The site on this target poses a mixed chemical problem: its helices set exposed tryptophans and small aliphatic residues among asparagines, lysines and acidic side chains. A binder has to cover the nonpolar patches without stranding the polar groups beside them. The target is the winged helix-turn-helix protein DUF2582 from Fusobacteriota, possibly one domain of it, and the binder is an antibody Fv.

Target sequence: MKYSFEMIGNNAGIIWKTLADKPKQSIVELEKETKLKRDEILLALGWLIKEDKLTYEKIGRGIKFYLK

Starting Fv: VH: QVQLVQSGGEVKKPGASVKVSCKASGYTSTGDLISWVRQAPGQGLEWMGWIYPAKGLTKYAQKVQGRVSMTIDTHTSTANMELRSLRSDDTAVYYCAKESLRPFFPSEELGEMVWGQGTTVTVSS VL: DVVMTQSPLSLPVTLGQPASISCRSSQSLNPRNGFAVLSWFQQRPGQSPRRLIYKVSNRASGVPDRFSGSGSGTDFTLKISRVEAEDVGVYYCMQTLFSPNTFGGGTKVEIK

Co-folded model of the target and the binder:
């Protein structure tokens, strides 16, 4: 399997640190900042949502993610 | 149970480069951050940067930006920090430290923090 | 960068008496998610640093209960309720909420 529990958790940690520095990020912006692939980012965001660490809002036509 | 063992001390001249290695033993995770911290004689701790091994993503402190390279060989579980164009004020003990990135356990900090023993780098004419 | 300012720089204490070390950050470390990422480290003479306190007030494993941390926002404190001989060393606060990670300048604790 391409995605292990450990890898998803570590990627979630890196997304968390990135959003601490730059709070309003789309998936495209997170791809640029972290070099993670889109599917890796989506899994990491799911992890952070499950841990109640993340929220999002619609800004213009896109969705931006914030730390809670 | 994780241990970080660093390479031995070095004496260098100004303008040279130094490469400090940091080998993890025991249980290791390929996704943990490796941070580098230095301490000049009689001074406090100064963060130099970190590397996220899974993607080779690095962040460097502004003071050393442009002169430092952090890499990892995942086959040998060895992180390397190279500092180029050495100056006398780069004389310090250099530490590696390993942090866990897993926020799954919110009662824990984002990293378990394990430190290497330190590597003394002396830059003198 | 977030500047971490410690006081005092030197803290001579009488054995058995309390000690208190202050750390102030240039930006609030009080995140919206309740996840404060301020740590305290002890560095004994000739040794690598070790973590005493994480997330402001949590003692790391094996750290005696005479060490306690408190604070919020920009102001944080490490207390030693009764200083023992093995507590000699330099103490650092560190924030990891913002990149780059930054340390305070250190507080040297000595027995007078």

All structures here are models, so every effect on binding is a prediction rather than a measurement. Numbering is sequential along each chain. Binder residues are marked VH or VL, and unmarked ones belong to the target. Each candidate is compared with the parent sequence, the best design up to that point.

At the start, CDR-H2 lies against Asn10, Asn11, Ile14 and Lys17 and reaches the Lys35 loop. CDR-H3 covers the helix from Gly9 to Gly13, while VL meets Trp16, Ala20, Asp21 and Lys68.

## Candidate 1

The first substitution is VH Pro103 to Ile, in CDR-H3, where the proline rests on Ala12 and Gly13. It is predicted to stabilize the complex and is kept.

The isoleucine makes no lasting contact itself. Instead, VH Phe105 takes over Ala12 and Gly13, and VH Phe104 meets Lys17. Removing proline's backbone constraint probably lets the loop bring these rings onto the helix.

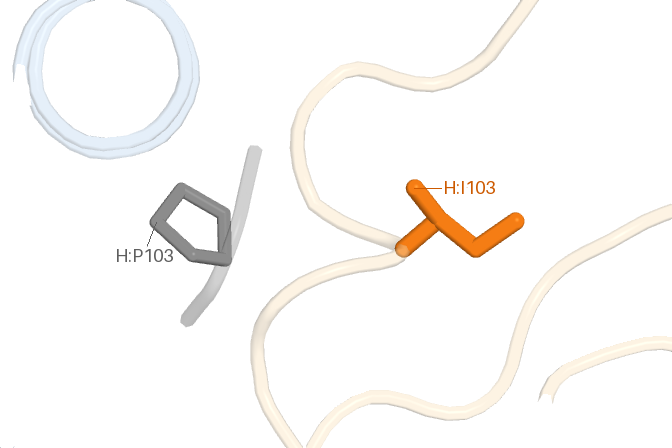
VH Pro103 to Ile, with the old binder overlaid on the new pose, the old side chain gray and the new one orange; target residues, blue in close-ups, are too distant to appear here. Throughout, dashed lines are the polar contacts of just the one model drawn; a bond that most other predictions lack is treated as absent in the text.

## Candidate 2

VH Ala54 in CDR-H2, which only grazes Met7, changes to Tyr. Predicted affinity is higher, and the tyrosine joins the parent sequence.

It packs against Met7, Leu36 and Glu40 and hydrogen-bonds to Glu40. Tyrosine seems suited to this mixed surface, offering a ring to the nonpolar side chains and a hydroxyl to the carboxylate.

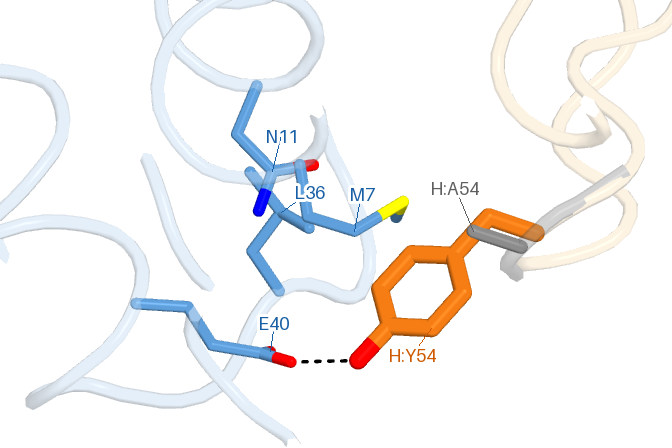
VH Ala54 to Tyr, with Met7, Asn11, Leu36 and Glu40.

## Candidate 3

In CDR-L1, VL Pro31 to Gln replaces a residue in slight contact with Trp16 and Lys68. Predicted affinity is essentially unchanged, so the parent sequence stands.

The glutamine finds no regular partner, and the proline's marginal contacts apparently count for little in this background.

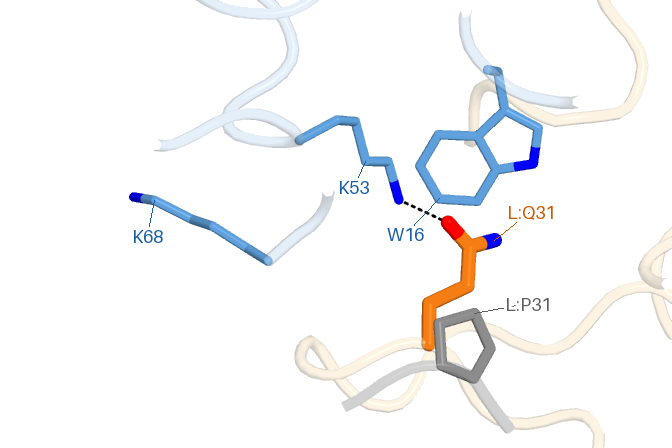
VL Pro31 to Gln, with Trp16, Lys53 and Lys68.

## Candidate 4

This candidate pairs VH Trp50 to Val with VL Gly34 to Asp. The tryptophan in CDR-H2 packs against Ile14 and Lys17, while the glycine in CDR-L1 brushes Lys53. Together they are predicted to destabilize the complex severely, and both are dropped.

Valine falls short of the target, and VH Tyr52 loses a hydrogen bond to Asn11. The aspartate forms a salt bridge with Lys53, and new hydrogen bonds appear elsewhere. These polar gains likely cannot replace a large ring covering nonpolar surface, although the aspartate may carry its own cost.

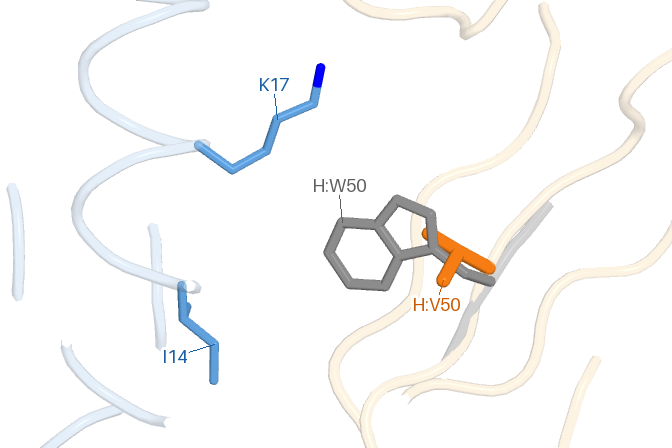
VH Trp50 to Val, with Ile14 and Lys17.

## Candidate 5

CDR-H3 receives VH Arg102 to Leu and VH Pro106 to Lys. The arginine lies against Gly9 and Trp47 and hydrogen-bonds to Asn10, and the proline contacts Lys53. The pair leaves predicted affinity about level and is not adopted.

Leucine retains only Gly9, and the lysine just reaches Glu51. Either covering Gly9 is much of the arginine's job, or a positive charge near Glu51 offsets the losses.

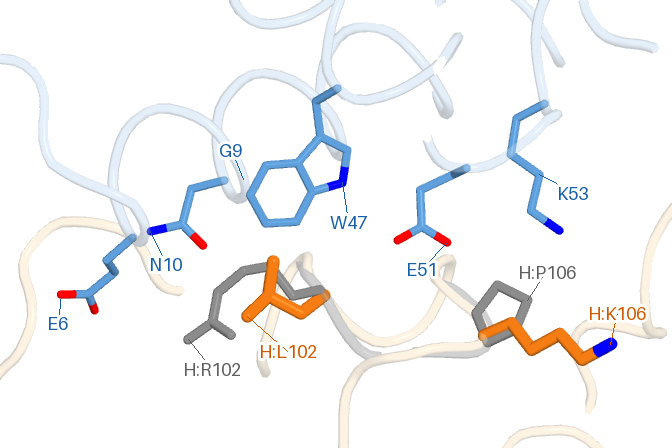
VH Arg102 to Leu and VH Pro106 to Lys, with Gly9, Asn10, Trp47, Glu51 and Lys53.

## Candidate 6

VH Phe104 to Met comes with VL Phe98 to Tyr. The first ring packs against Trp16 and Lys17, and the second, in CDR-L3, lightly meets Ala20 and Asp21. Predicted affinity rises, and both substitutions carry forward.

Methionine keeps the same partners, while the tyrosine has no persistent contact. VH Leu101 now reaches Lys17, and the VL Thr96 backbone loses its hydrogen bond to that lysine. A flexible methionine may fit more easily here, but neither substitution can be credited alone.

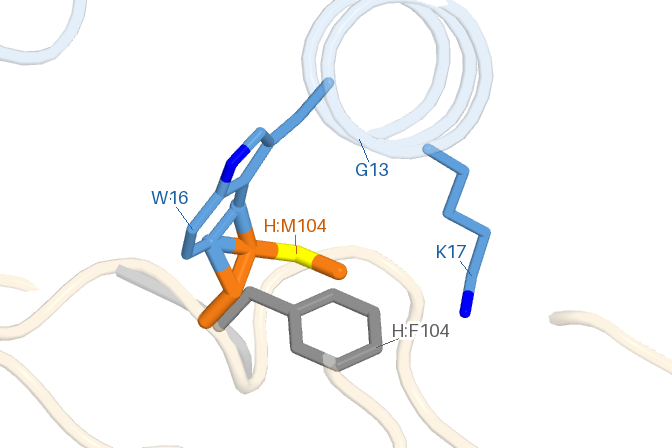
VH Phe104 to Met, with Gly13, Trp16 and Lys17.

## Candidate 7

VL Ser99 in CDR-L3 hydrogen-bonds to Asp21 through both backbone and side chain. Changing it to Thr is predicted to stabilize the complex, and this becomes the parent sequence.

Threonine makes the same bonds, so the contacts do not explain the gain. Its branched side chain may hold the hydroxyl in position more firmly.

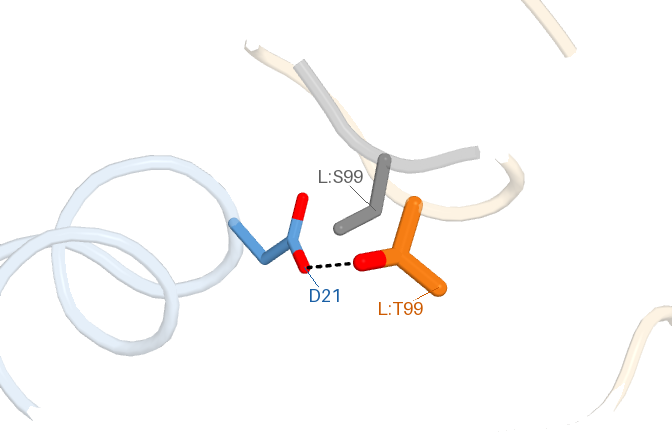
VL Ser99 to Thr, with Asp21.

## Candidate 8

Here VH Leu101 to Ile accompanies VH Met104 to Phe. The leucine spans Asn10, Gly13, Ile14 and Lys17, and the methionine sits on Trp16. With lower predicted affinity, the candidate is set aside.

Isoleucine gives up Lys17, which now meets the phenylalanine and gains hydrogen bonds from CDR-L3. VH Arg102 and VH Glu108 both leave Trp47. The more rigid pair may shift CDR-H3 off that tryptophan, though their separate effects are unknown.

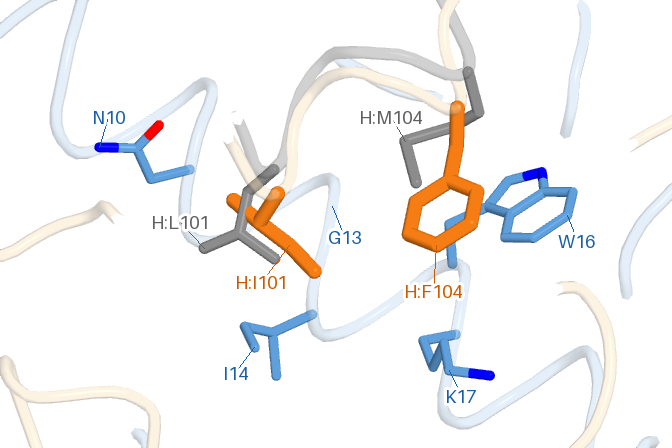
VH Leu101 to Ile and VH Met104 to Phe, with Asn10, Gly13, Ile14, Trp16 and Lys17.

## Candidate 9

The substitutions are VH Leu57 to Glu in CDR-H2 and VL Phe35 to Gly in CDR-L1. The leucine contacts Thr34, and the phenylalanine lies along Lys53. The combination is predicted to destabilize the complex and is discarded.

Glutamate packs against Lys35 without forming a salt bridge, and glycine loses touch with the target. Giving up two hydrophobic side chains probably outweighs the contacts gained elsewhere.

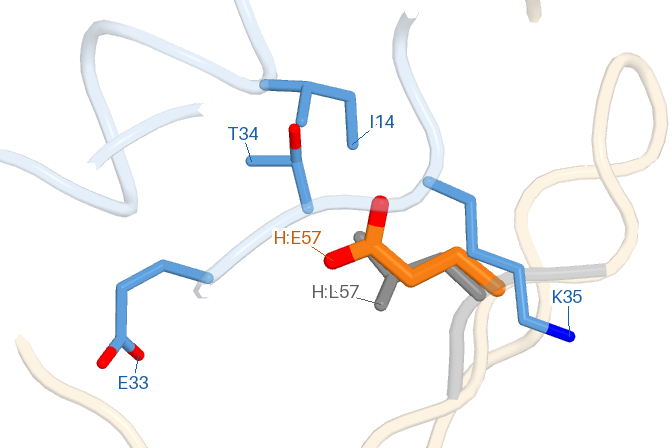
VH Leu57 to Glu, with Ile14, Glu33, Thr34 and Lys35.

## Candidate 10

VH Glu108 to Ser is combined with VL Thr99 to Ser. The glutamate in CDR-H3 packs on Trp47 near the like-charged Glu51, and the threonine bonds to Asp21. Predicted affinity falls, and neither is retained.

VL Ser99 preserves the hydrogen bonds, but VH Ser108 hardly reaches Trp47. Reversing candidate 7 could account for the decline, and lost packing may add to it. Any relief of charge repulsion is apparently insufficient.

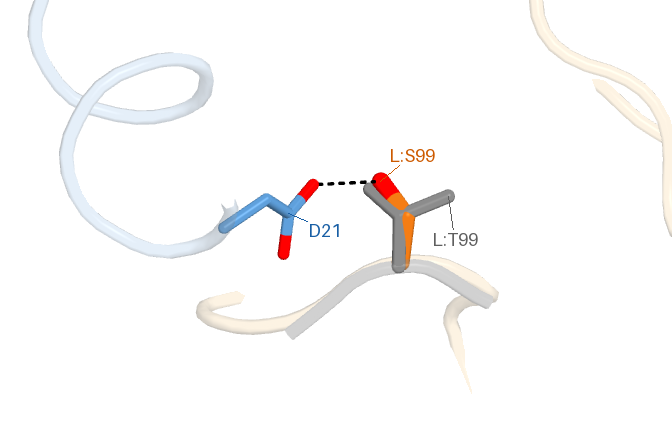
VL Thr99 to Ser, with Asp21.

## Candidate 11

VH Arg102 to Gly is tried alone. In this parent sequence, the arginine packs against Gly9 and Trp47 and hydrogen-bonds to Asn10 and the Glu6 backbone. The substitution is predicted to destabilize the complex, so arginine stays.

Glycine maintains none of these contacts and may also loosen the loop. Read alongside the leucine of candidate 5, this suggests that the position needs some bulk over Gly9.

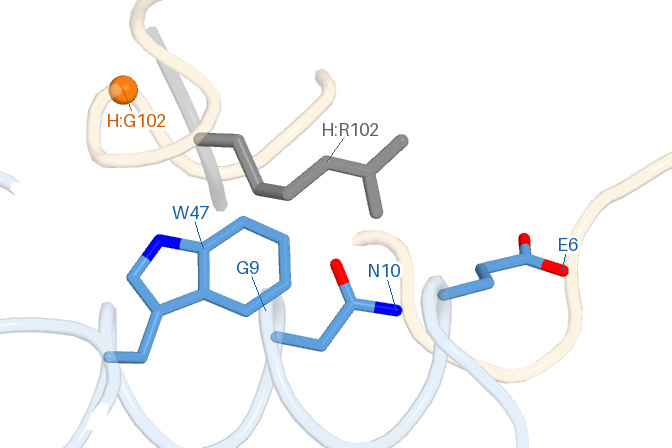
VH Arg102 to Gly, with Glu6, Gly9, Asn10 and Trp47.

## Candidate 12

VL Pro31 to Gln returns, now in a parent sequence whose proline has no consistent target contact. This time predicted affinity is much lower, and the proline remains.

The glutamine packs against Trp16, so lost contacts do not explain the drop. Since candidate 3, the parent has acquired VH Met104, VL Tyr98 and VL Thr99. That setting may depend more on proline to shape CDR-L1, or leave less room beside Trp16.

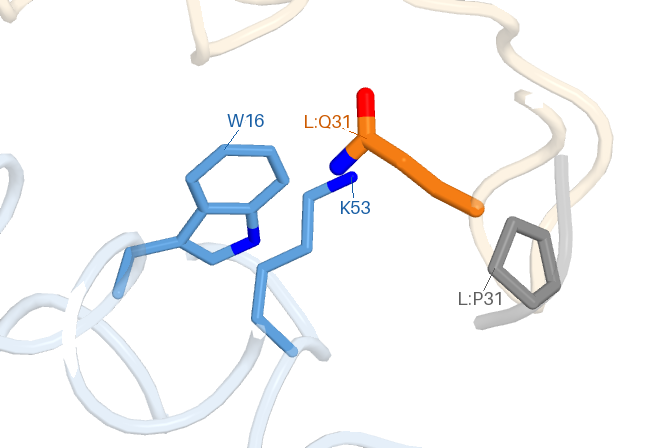
VL Pro31 to Gln, with Trp16 and Lys53 and the old binder overlaid on the new pose.

## Candidate 13

VH Lys59 to Asn is paired with VH Arg102 to Asp. The lysine in CDR-H2 skims Glu33, while the arginine engages Glu6, Gly9, Asn10 and Trp47. A strong destabilization of the complex is predicted, and the pair is rejected.

The model cannot place this binder reliably, so its contacts are unknown. Both substitutions remove positive charge near target glutamates, and a short aspartate could be repelled by Glu6. The blame cannot be divided between them.

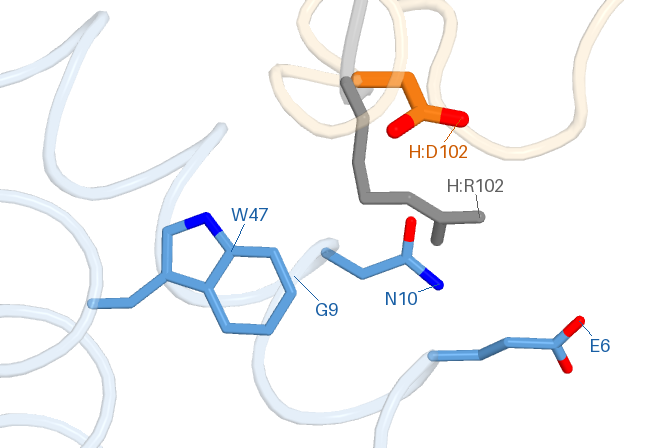
VH Arg102 to Asp, with Glu6, Gly9, Asn10 and Trp47.

## Candidate 14

This candidate makes VH Lys55 to Asn and VL Arg32 to Lys. The CDR-H2 lysine packs on Leu36 and forms a salt bridge with Glu40, and the CDR-L1 arginine contacts Leu67 and Lys68. Predicted affinity is higher, and both enter the parent sequence.

Asparagine hydrogen-bonds to the backbone of Thr34 and Lys35, while VL Lys32 only brushes Lys68. The VL Thr96 backbone also bonds to Lys17, though it does so in several poorer candidates too. Short links to the target backbone may be worth more than a flexible salt bridge, but the VL substitution could also contribute.

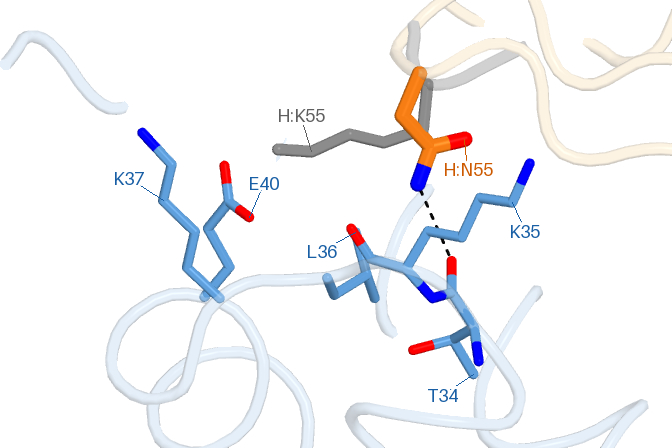
VH Lys55 to Asn, with Thr34, Lys35, Leu36, Lys37 and Glu40.

## Candidate 15

VH Asn55 to Leu replaces the amide bonded to the Thr34 and Lys35 backbone with a nonpolar group of similar size. It is predicted to destabilize the complex greatly, and asparagine is kept.

Leucine packs on Leu36 but cannot make those bonds. VH Tyr54 loses Leu36, and VH Leu57 loses Thr34 and Lys35. The asparagine therefore appears to anchor its neighbors against the target loop.

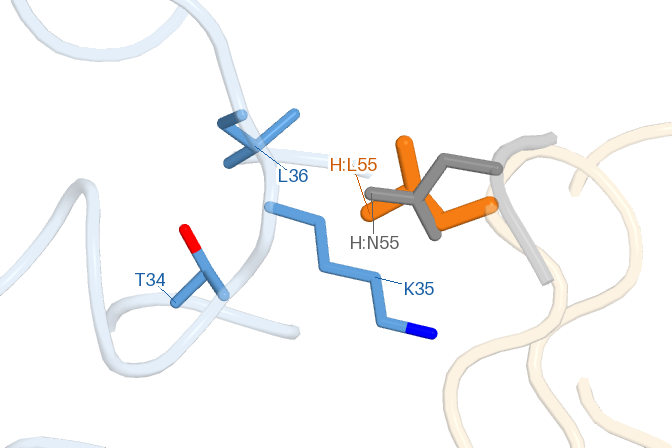
VH Asn55 to Leu, with Thr34, Lys35 and Leu36.

## Resulting design

Candidate 14 is the best overall, with a confidently modeled interface and much higher predicted affinity than the starting Fv. It carries VH Tyr54, Asn55, Ile103 and Met104, together with VL Lys32, Tyr98 and Thr99.

Final Fv: VH: QVQLVQSGGEVKKPGASVKVSCKASGYTSTGDLISWVRQAPGQGLEWMGWIYPYNGLTKYAQKVQGRVSMTIDTHTSTANMELRSLRSDDTAVYYCAKESLRIMFPSEELGEMVWGQGTTVTVSS VL: DVVMTQSPLSLPVTLGQPASISCRSSQSLNPKNGFAVLSWFQQRPGQSPRRLIYKVSNRASGVPDRFSGSGSGTDFTLKISRVEAEDVGVYYCMQTLYTPNTFGGGTKVEIK

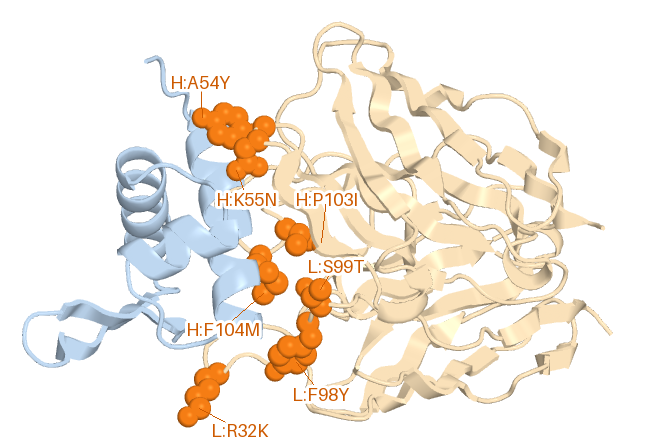
The final complex, with the target pale blue, the binder pale orange and the side chains that differ from the start as orange spheres.

## What the target wants

The predictions favor aromatic side chains in CDR-H2: VH Trp50 over Ile14 and Lys17, VH Tyr52 at Asn10 and Asn11, and VH Tyr54 bridging Met7, Leu36 and Glu40. Beside them, VH Asn55 supplies an amide for the Thr34 and Lys35 backbone, supported by a hydrophobic VH Leu57.

In CDR-H3, they favor Ile over Pro at VH 103, which appears to let VH Phe105 cover Ala12, Gly13, Trp47 and Leu48. VH 102 needs a substantial side chain over Gly9. VH Leu101 and VH Met104 suit the stretch from Asn10 to Trp16, though they are tested only in paired substitutions. On the VL side, Trp16 and Ala20 take nonpolar cover from VL Val37 and VL Leu97, and Asp21 prefers Thr to Ser at VL 99.

The models argue against shrinking the side chains that cover the target, placing leucine at VH 55, or making the VH 102 region acidic. They also favor keeping VL Pro31, whose replacement is tolerated in one background and costly in another. An added salt bridge or hydrogen bond does not by itself raise predicted affinity, particularly when packing is lost along with it.